Mutating a Minibinder Against Ribosomal Protein uL24

The binder covers a patch of strands and neighbouring loops on large ribosomal subunit protein uL24, where lysines and arginines surround a tryptophan and a few other nonpolar side chains. It is an 84-residue minibinder that meets this surface mainly with two helices and a strand.

Target sequence: MKFRVDDEVIVIAGADKGHRGKILKVDRDKDKVVVEGAARVWKHVRQSQKNPQGGRLNKEMPMSASNVMLVDPSTGKPTRIGVRYLEDGSKERFAKASGESLGQIAPAKASKAAS

Starting binder sequence: DEYYRERPFVIIFIDGKELQIQLKELSIKEVEEAIDSGELIGAAPVDPDDEEEIEDAVEFLIEELAEDYDIEKYDFVYDFELEQ

This is the structural model for those sequences.
């Protein structure tokens, strides 16, 4: 999965199609993302030590990563994400539509478990 | 305006021994009021033509409700027909 927390995305399918927001959470194992303001669900919760006020809870439901696309910060349009190595051996994501960098994933000497 | 505009939701409520799981067009205002009163215990907006989204919403809501409700004691009743 090429999405990361804080990526700006647009929802391309489902009830929230057209919604633009930031990724709040990434679930690599299930290939799902949580997008700020999208797929909001409501539930009634009882008063408890964990929820001392009780009442209404509203939260974002995870959605399939296939239902979102990155919004290219340079063009404001949806784009697919590419990965490339730079001349210094570091690794970055880039917007395939524009070629613009989306930031470094890892320096040449280290890799992160979450990519 | 979106607060008052009706759109399809999966809704969940308790009706006696039944846990009712339905599609219904509601506004966000109506959902919030129904959740606040306990008339509904769960709601999620869905595209009524997207069966996968509906199934995901139902599964997520059931898991969330199980934290606060003994939902296994109810008979689950599904009605995904919207008036057209």
């Amino acid at each position: 999965m090429k999405f990361r927390v804080d990526d700006e995305v647009i929802v391309i399918a489902g009830a929230d199609k057209g919604h633009r927001g930031k990724i709040l959470k990434v679930d690599r194992d299930k290939d799902k993302v949580v997008v700020e303001g999208a797929a909001r669900v409501w539930k009634h919760v009882r008063q408890s030590q964990k929820n001392p006020q009780g009442g209404r809870l509203n939260k974002e439901m995870p959605m399939s990563a296939s239902n979102v696309m990155l919004v290219d910060p340079s063009t404001g349009k949806p784009t697919r994400i590419g990965v490339r190595y730079l001349e210094d051996g570091s690794k970055e994501r880039f917007a395939k539509a524009s070629g613009e960098s989306l930031g470094q994933i890892a320096p040449a000497k280290a890799s992160k478990a979450a990519s | 305006d979106e607060y008052y505009r009706e759109r399809p939701f999966v809704i969940i409520f308790i009706d006696g021994k039944e846990l009712q799981i339905q599609l219904k067009e509601l506004s966000i205002k109506e959902v919030e009021e129904a959740i606040d009163s306990g008339e509904l215990i769960g709601a999620a907006p869905v595209d009524p033509d997207d069966e996968e989204e509906i199934e995901d919403a139902v599964e997520f809501l059931i898991e969330e409700l199980a934290e606060d409700y003994d939902i296994e004691k109810y008979d689950f009743v599904y009605d995904f027909e919207l008036e057209q």

All structures and binding changes here come from a computer model, and none is measured at the bench. Each variant is made from, and compared with, the best design so far, called the baseline. Mutations are always in the binder.

1. The first variant is F9->M/V31->I/A43->H/F60->L. F9 and V31 pack on target W42, A43 pairs with the backbone of that tryptophan, and F60 lies against target V41, K59, M61 and P62. Predicted affinity decreases sharply, and the model finds no reliable bound arrangement. Crowding near the tryptophan or loss of the broad ring at position 60 could be responsible, but the mutations cannot be separated.

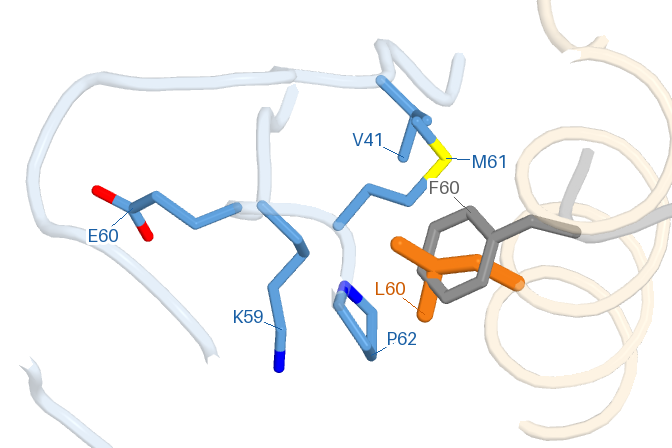
F60->L beside target V41, K59, M61 and P62, with the old side chain gray, the new one orange and target residues blue. Only one of the repeated predictions is pictured each time, with dashes for its possible hydrogen bonds; the text goes by what most predictions agree on, which may be fewer bonds.

2. In A44->G/D47->E/D56->W/E64->I, A44 starts out against target V41 and D47 against target G14, while D56 forms a salt bridge with target K32 and E64 with target K43 and K59. The variant is predicted to bind far worse and cannot be placed with confidence. Removing acids that face lysines is one plausible cause.

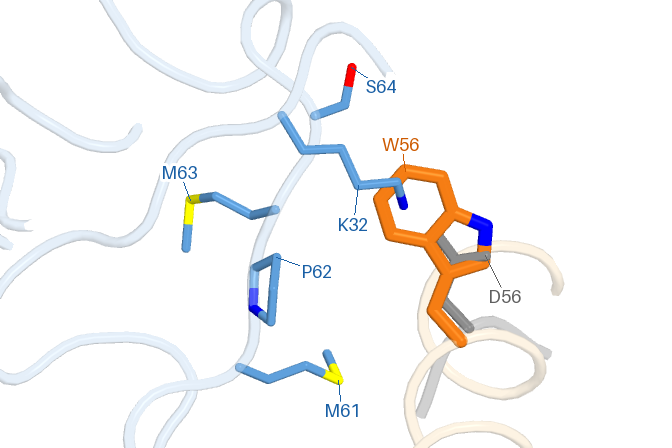
D56->W laid onto the baseline's pose, near target K32, M61, P62 and M63.

3. Y69->F removes the hydroxyl from a loop tyrosine that hydrogen-bonds to target H44 and packs on target R46. Predicted affinity is essentially unchanged, so the baseline stays. F69 makes no lasting contact and binder E67 loses its salt bridge to target K43, while binder I35 gains a backbone hydrogen bond to target H44 and binder L65 settles against target K43. The tyrosine's contacts appear replaceable.

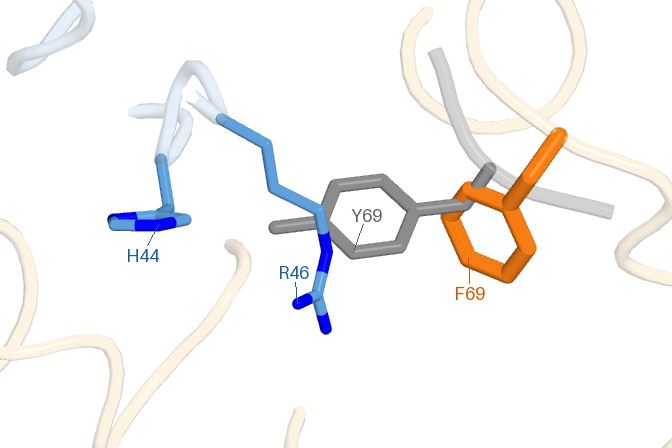
Y69->F near target H44 and R46.

4. A44->G, now on its own, deletes the methyl group that rests on target V41. This is predicted to diminish binding greatly, leaving no dependable complex. Glycine offers nothing to pack and makes a backbone more flexible, which probably loosens the strand that pairs with the target. This mutation could by itself account for variant 2.

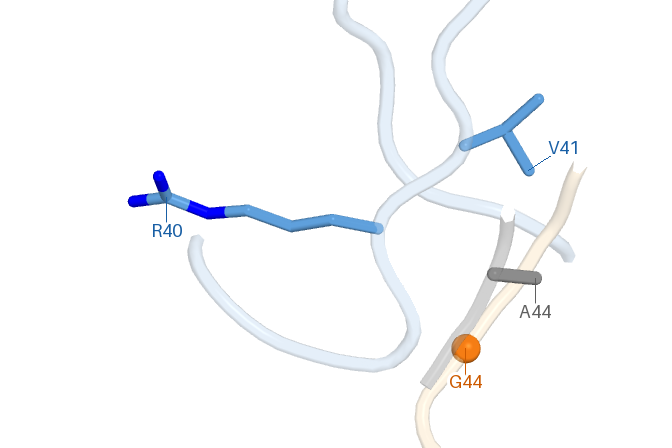
A44->G beside target R40 and V41.

5. Next comes R7->E/V46->S/D56->A/Y69->L. R7 hydrogen-bonds to the backbone of target A15, which V46 only grazes. D56 pairs with target K32, and Y69 contacts target H44 and R46. By the model, the variant is much less likely to bind, and its position is unresolved. Since Y69's contacts seemed dispensable in variant 3, the lost bonds at positions 7 and 56 are reasonable, unproven suspects.

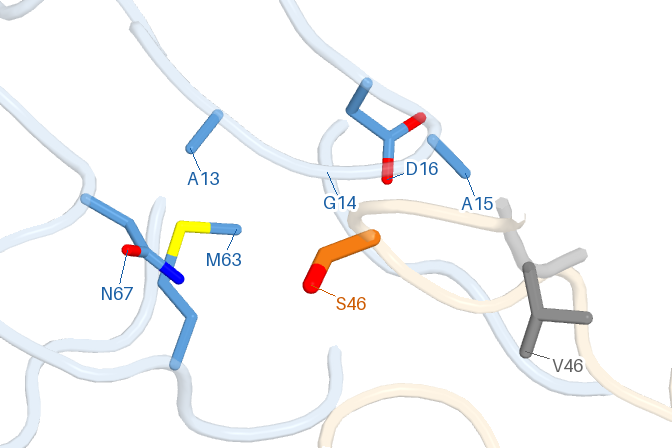
V46->S laid onto the baseline's pose, near target G14, A15 and D16.

6. I28->L/D36->E/A57->E/D68->W alters both helices. I28 packs on target W42 and A57 on target M61, while D36 and D68 form salt bridges with target R56 and K43, respectively. Predicted affinity falls steeply, and no convincing complex emerges. Tryptophan cannot replace the charge of D68, and E57 would bring an acid near target D16. Either might contribute.

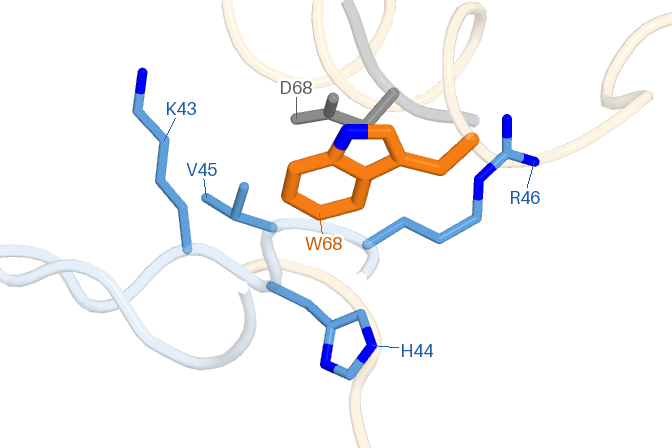
D68->W near target K43, H44, V45 and R46.

7. D68->R reverses the charge of an aspartate that pairs with target K43 and packs on target V45. The binder is predicted to bind much worse and has no settled placement. Arginine likely turns attraction into repulsion beside target K43 and R46. Together with variant 6, this suggests that an acid belongs here.

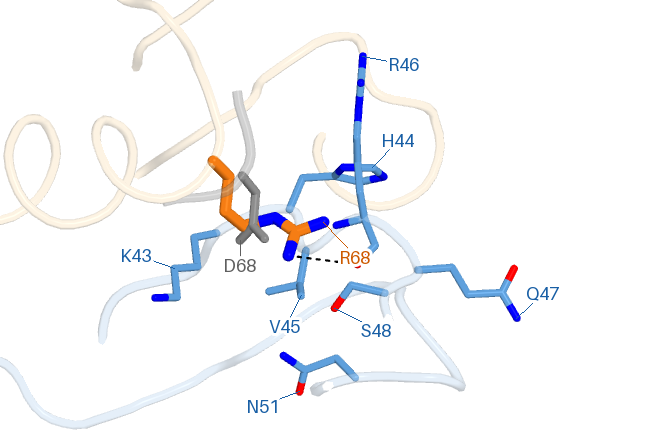
D68->R near target K43, V45 and R46.

8. In E32->Y/D36->E/I41->E/D56->W, the original E32 touches target W42 and R56, and D36 pairs with that arginine. I41 packs on target H44 and bonds to its backbone, and D56 pairs with target K32. Predicted affinity drops heavily, with no trustworthy structure to inspect. New bulk, a charge at a packing position and a lost salt bridge are all possible explanations.

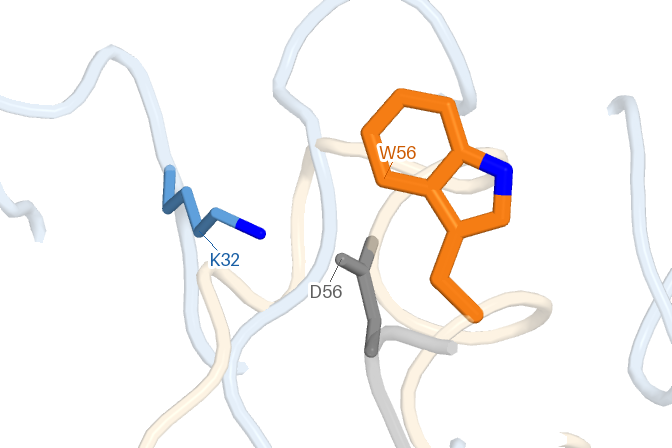
D56->W laid onto the baseline's pose, beside target K32.

9. E53->Q neutralizes a glutamate that packs on target G14 and A15, hydrogen-bonds to the A15 backbone and sits near the like charge of target D16. Predicted binding holds about steady, and the mutation is not kept. Q53 retains only the packing on target G14, and binder R7 also lets go of target A15. Relief from repulsion may offset the lost hydrogen bonds.

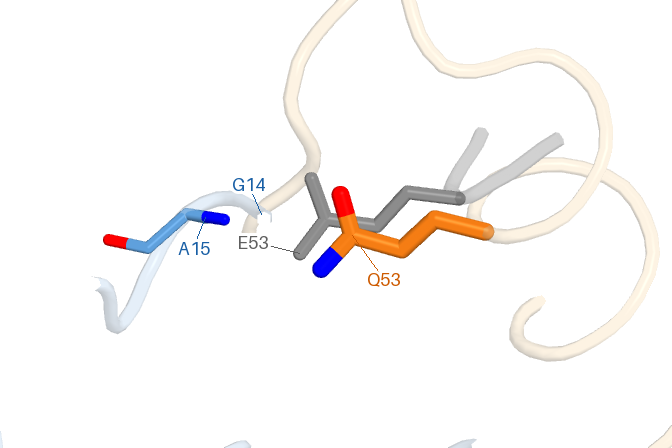
E53->Q beside target G14 and A15.

10. V31->M/F60->Y changes the valine on target W42 and the phenylalanine on target V41, K59, M61 and P62. The pair is predicted to boost binding and becomes the baseline. M31 packs on the tryptophan, while binder F9 and I28 no longer do, and Y60 keeps the old ring's contacts except target K59. At target H44, a backbone hydrogen bond from binder I35 appears and the bond from binder Y69 disappears. The long, flexible methionine may fit the tryptophan better, though this variant cannot apportion the credit.

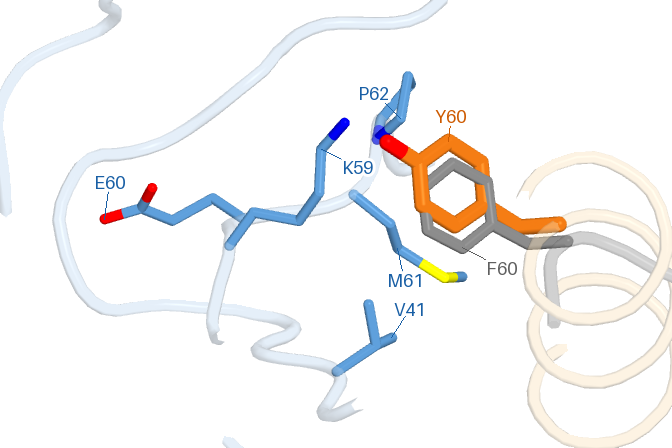
F60->Y against target V41, K59, M61 and P62.

11. I35->Y replaces a helix residue nestled among target W42, K43, H44 and R56, with a backbone hydrogen bond to H44. The model rates binding as far less likely and gives no credible docking. Such an enclosed site probably fits isoleucine closely and has no room for a long, rigid ring with a polar tip.

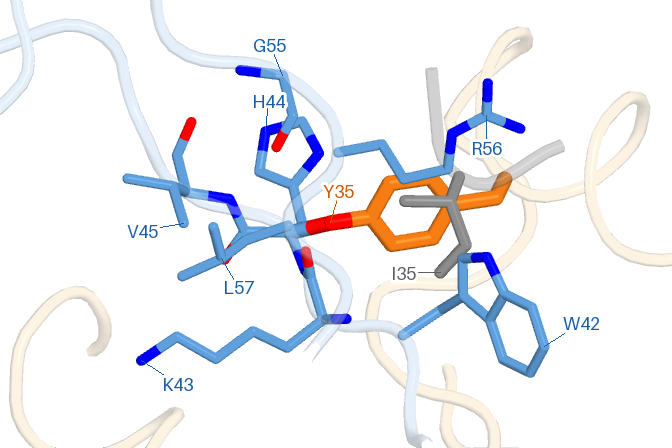
I35->Y among target W42, K43, H44 and R56.

12. A57->K lengthens a small side chain that touches target M61. Predicted affinity increases, and this variant is the new baseline. K57 still packs on target M61, extends to target A39 and forms a salt bridge with target D16. Lysine likely suits the spot because its hydrocarbon stem covers nonpolar surface while its tip reaches an acid on an otherwise largely basic face.

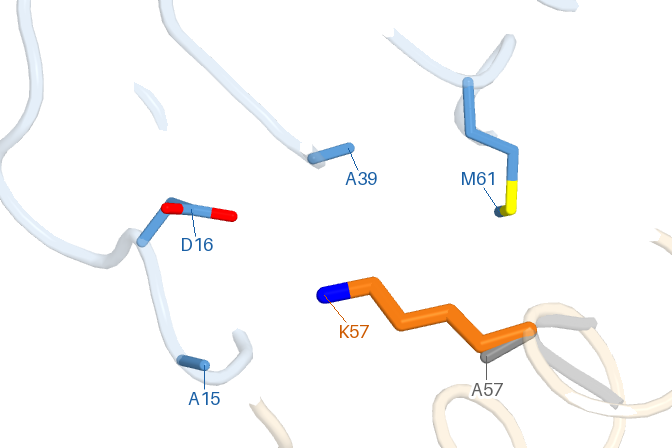
A57->K near target D16, A39 and M61.

13. G42->K/A43->D puts two charges into the binder's pairing strand. G42 only brushes target W42 and K43, and A43 hydrogen-bonds to target W42 backbone to backbone. The variant is predicted to bind far worse, and its placement is uncertain. Closely paired strands may leave little space or water for charged side chains, and the new lysine could also repel target K43.

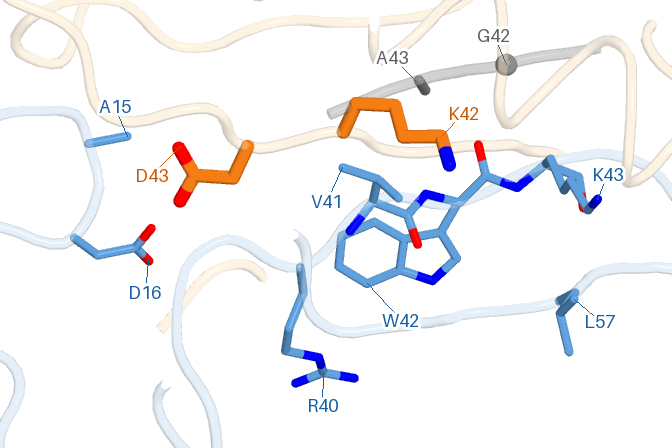
G42->K/A43->D laid onto the baseline's pose, near target V41, W42 and K43.

14. In the baseline for E32->Q/A44->V/K57->R/L65->V, E32 forms a salt bridge with target R56 and A44 packs on target V41. K57 contacts target D16, A39 and M61, and L65 skims target K43. The combination is more likely to bind, by the model, and all four mutations carry forward.

Q32 gives up the salt bridge but packs on target W42 and R56, while V44, R57 and V65 keep their predecessors' partners. Binder Y60 gains a hydrogen bond to target K59, and binder R7 and D47 engage target A15. Binder P45 and L61 lose their packing on the target. Valine's preference for strands may help at position 44, but no mutation is tested alone.

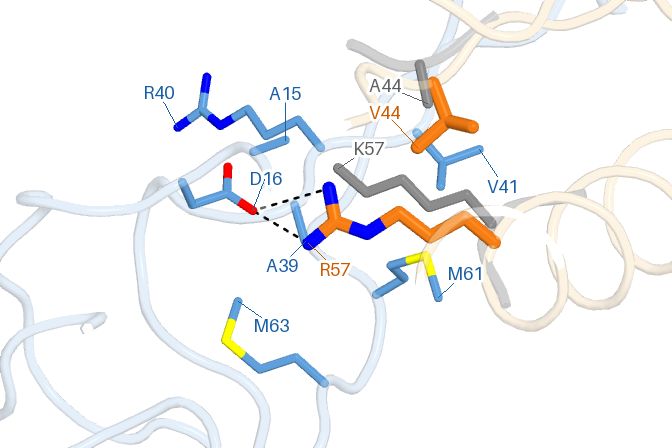
K57->R and A44->V near target D16, A39, V41 and M61.

15. M31->V restores the original residue in place of the methionine on target W42. Predicted affinity decreases, so M31 stays. Valine still touches the tryptophan, and binder I28 rejoins it. Binder Y69 regains its hydrogen bond to target H44, but the bonds from binder I35 to target H44 and binder Y60 to target K59 vanish. Methionine's reach seems to seat the binder more favorably, which suggests that it contributed in variant 10.

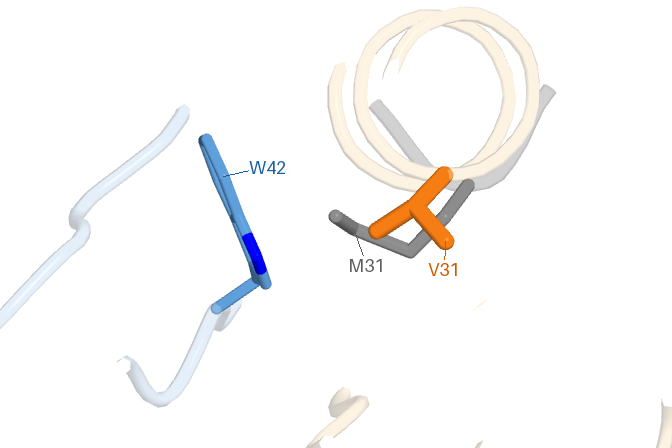
M31->V against target W42.

16. D36->Q/G38->Y/A43->W/R57->I acts on D36, paired with target R56; G38, at the fringe of target H44; A43, bonded to the backbone of target W42; and R57, paired with target D16. These mutations are predicted to diminish binding severely, and no firm complex results. They remove two salt bridges and add large rings at small positions, so several causes are possible.

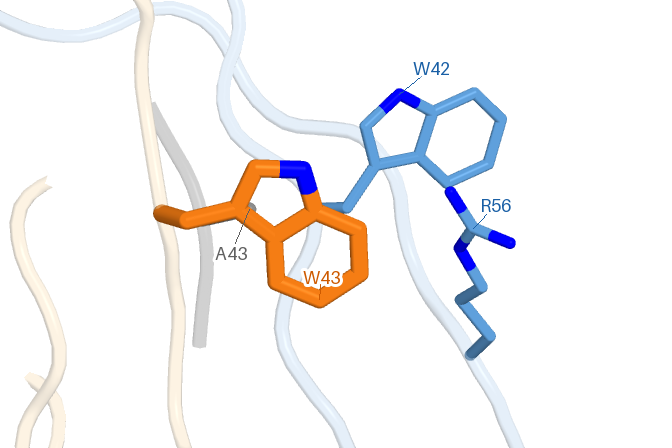
A43->W near target W42 and R56.

17. S37->A removes a hydroxyl from a helix residue in only glancing contact with target H44. Predicted affinity stays about level, and the baseline is retained. A37 makes no persistent contact. At target H44, binder Y69 trades packing for a hydrogen bond and binder I35 loses its backbone bond. Position 37 is probably too peripheral for this small change to matter.

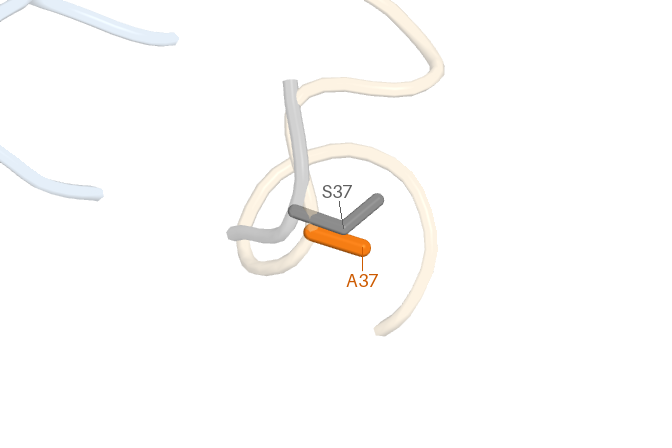
S37->A, with no target residue close enough to be drawn.

18. E53->P/D56->E changes E53, which touches target G14 and bonds to the backbone of target A15, and D56, the partner of target K32. The variant is predicted to bind much worse. E56 keeps the salt bridge, but P53 has no stable contact. The hydrogen bonds of binder R7 and Y60 are lost, as is binder R57's packing on target A39. Since glutamine was tolerated at position 53, proline may be distorting the helix, although the longer E56 could also shift it.

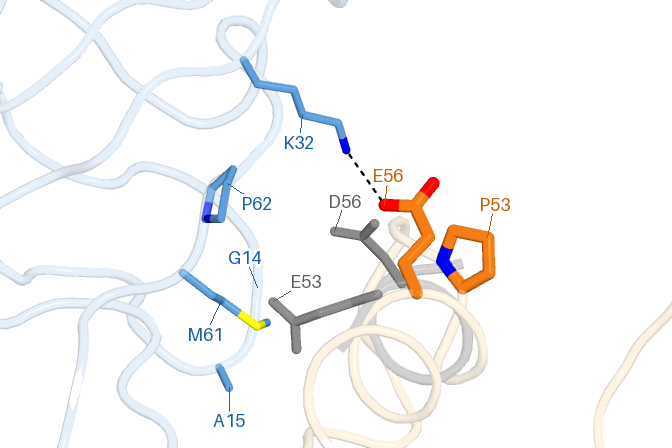
E53->P/D56->E near target G14, A15 and K32.

19. Q32->W/V44->M/E53->Y/Y60->Q spans the interface. Q32 packs on target W42 and R56, V44 on target V41, E53 on target G14, and Y60 on target V41, K59, M61 and P62. Predicted affinity decreases greatly, and the model cannot settle on a complex. As in variant 1, position 60 loses its aromatic ring, but the three enlarged side chains could equally be at fault.

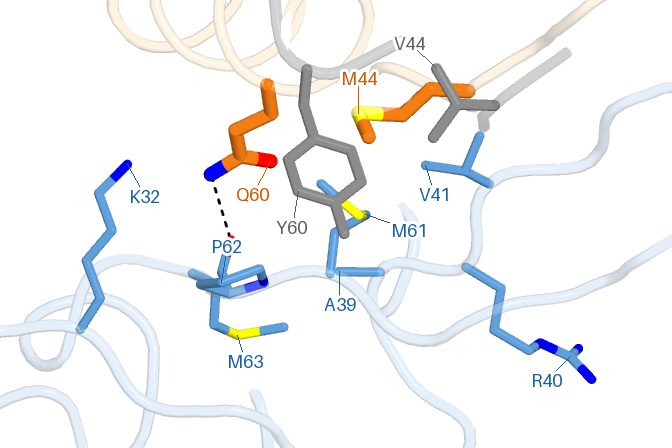
Y60->Q and V44->M laid onto the baseline's pose, near target V41, M61 and P62.

The best design overall is variant 14, which carries V31->M/E32->Q/A44->V/A57->R/F60->Y/L65->V and is predicted to bind far better than the starting design.

Final binder sequence: DEYYRERPFVIIFIDGKELQIQLKELSIKEMQEAIDSGELIGAVPVDPDDEEEIEDRVEYLIEEVAEDYDIEKYDFVYDFELEQ

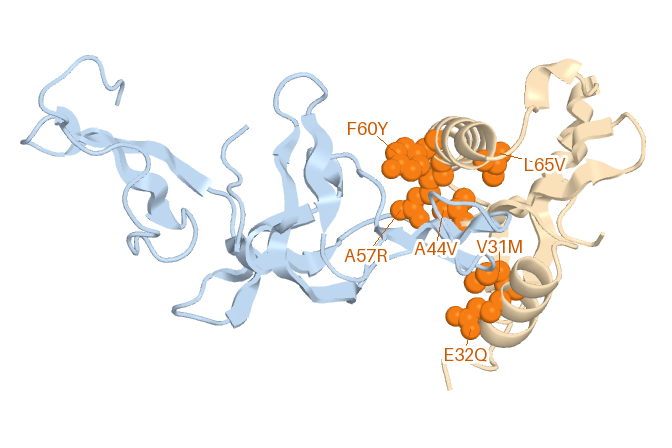
The final complex, with the target pale blue, the binder pale orange and the side chains that differ from the start as orange spheres.

For this target, the predictions favor a binder strand whose I41 and A43 pair with the backbones of target H44 and W42, with alanine or valine at binder position 44 against target V41. Around target W42, they favor methionine at binder position 31 and isoleucine at 35. The best designs also keep an aromatic ring at binder position 60 over target V41, M61 and P62, though that position is never changed alone.

The favored charges match their local partners. Binder D36 faces target R56, binder D56 faces target K32, and binder E64, E67 and D68 gather around target K43, with D68 the only one tested singly. Binder position 57 instead suits lysine or arginine, which can reach target D16. Binder positions 37, 53 and 69 accept conservative changes with little predicted effect.

The clearest things to avoid, by the model, are glycine at binder position 44, tyrosine at 35 and arginine at 68. Evidence from combined mutations also argues, less firmly, against bulky or charged residues at binder positions 42 and 43 and against proline at 53.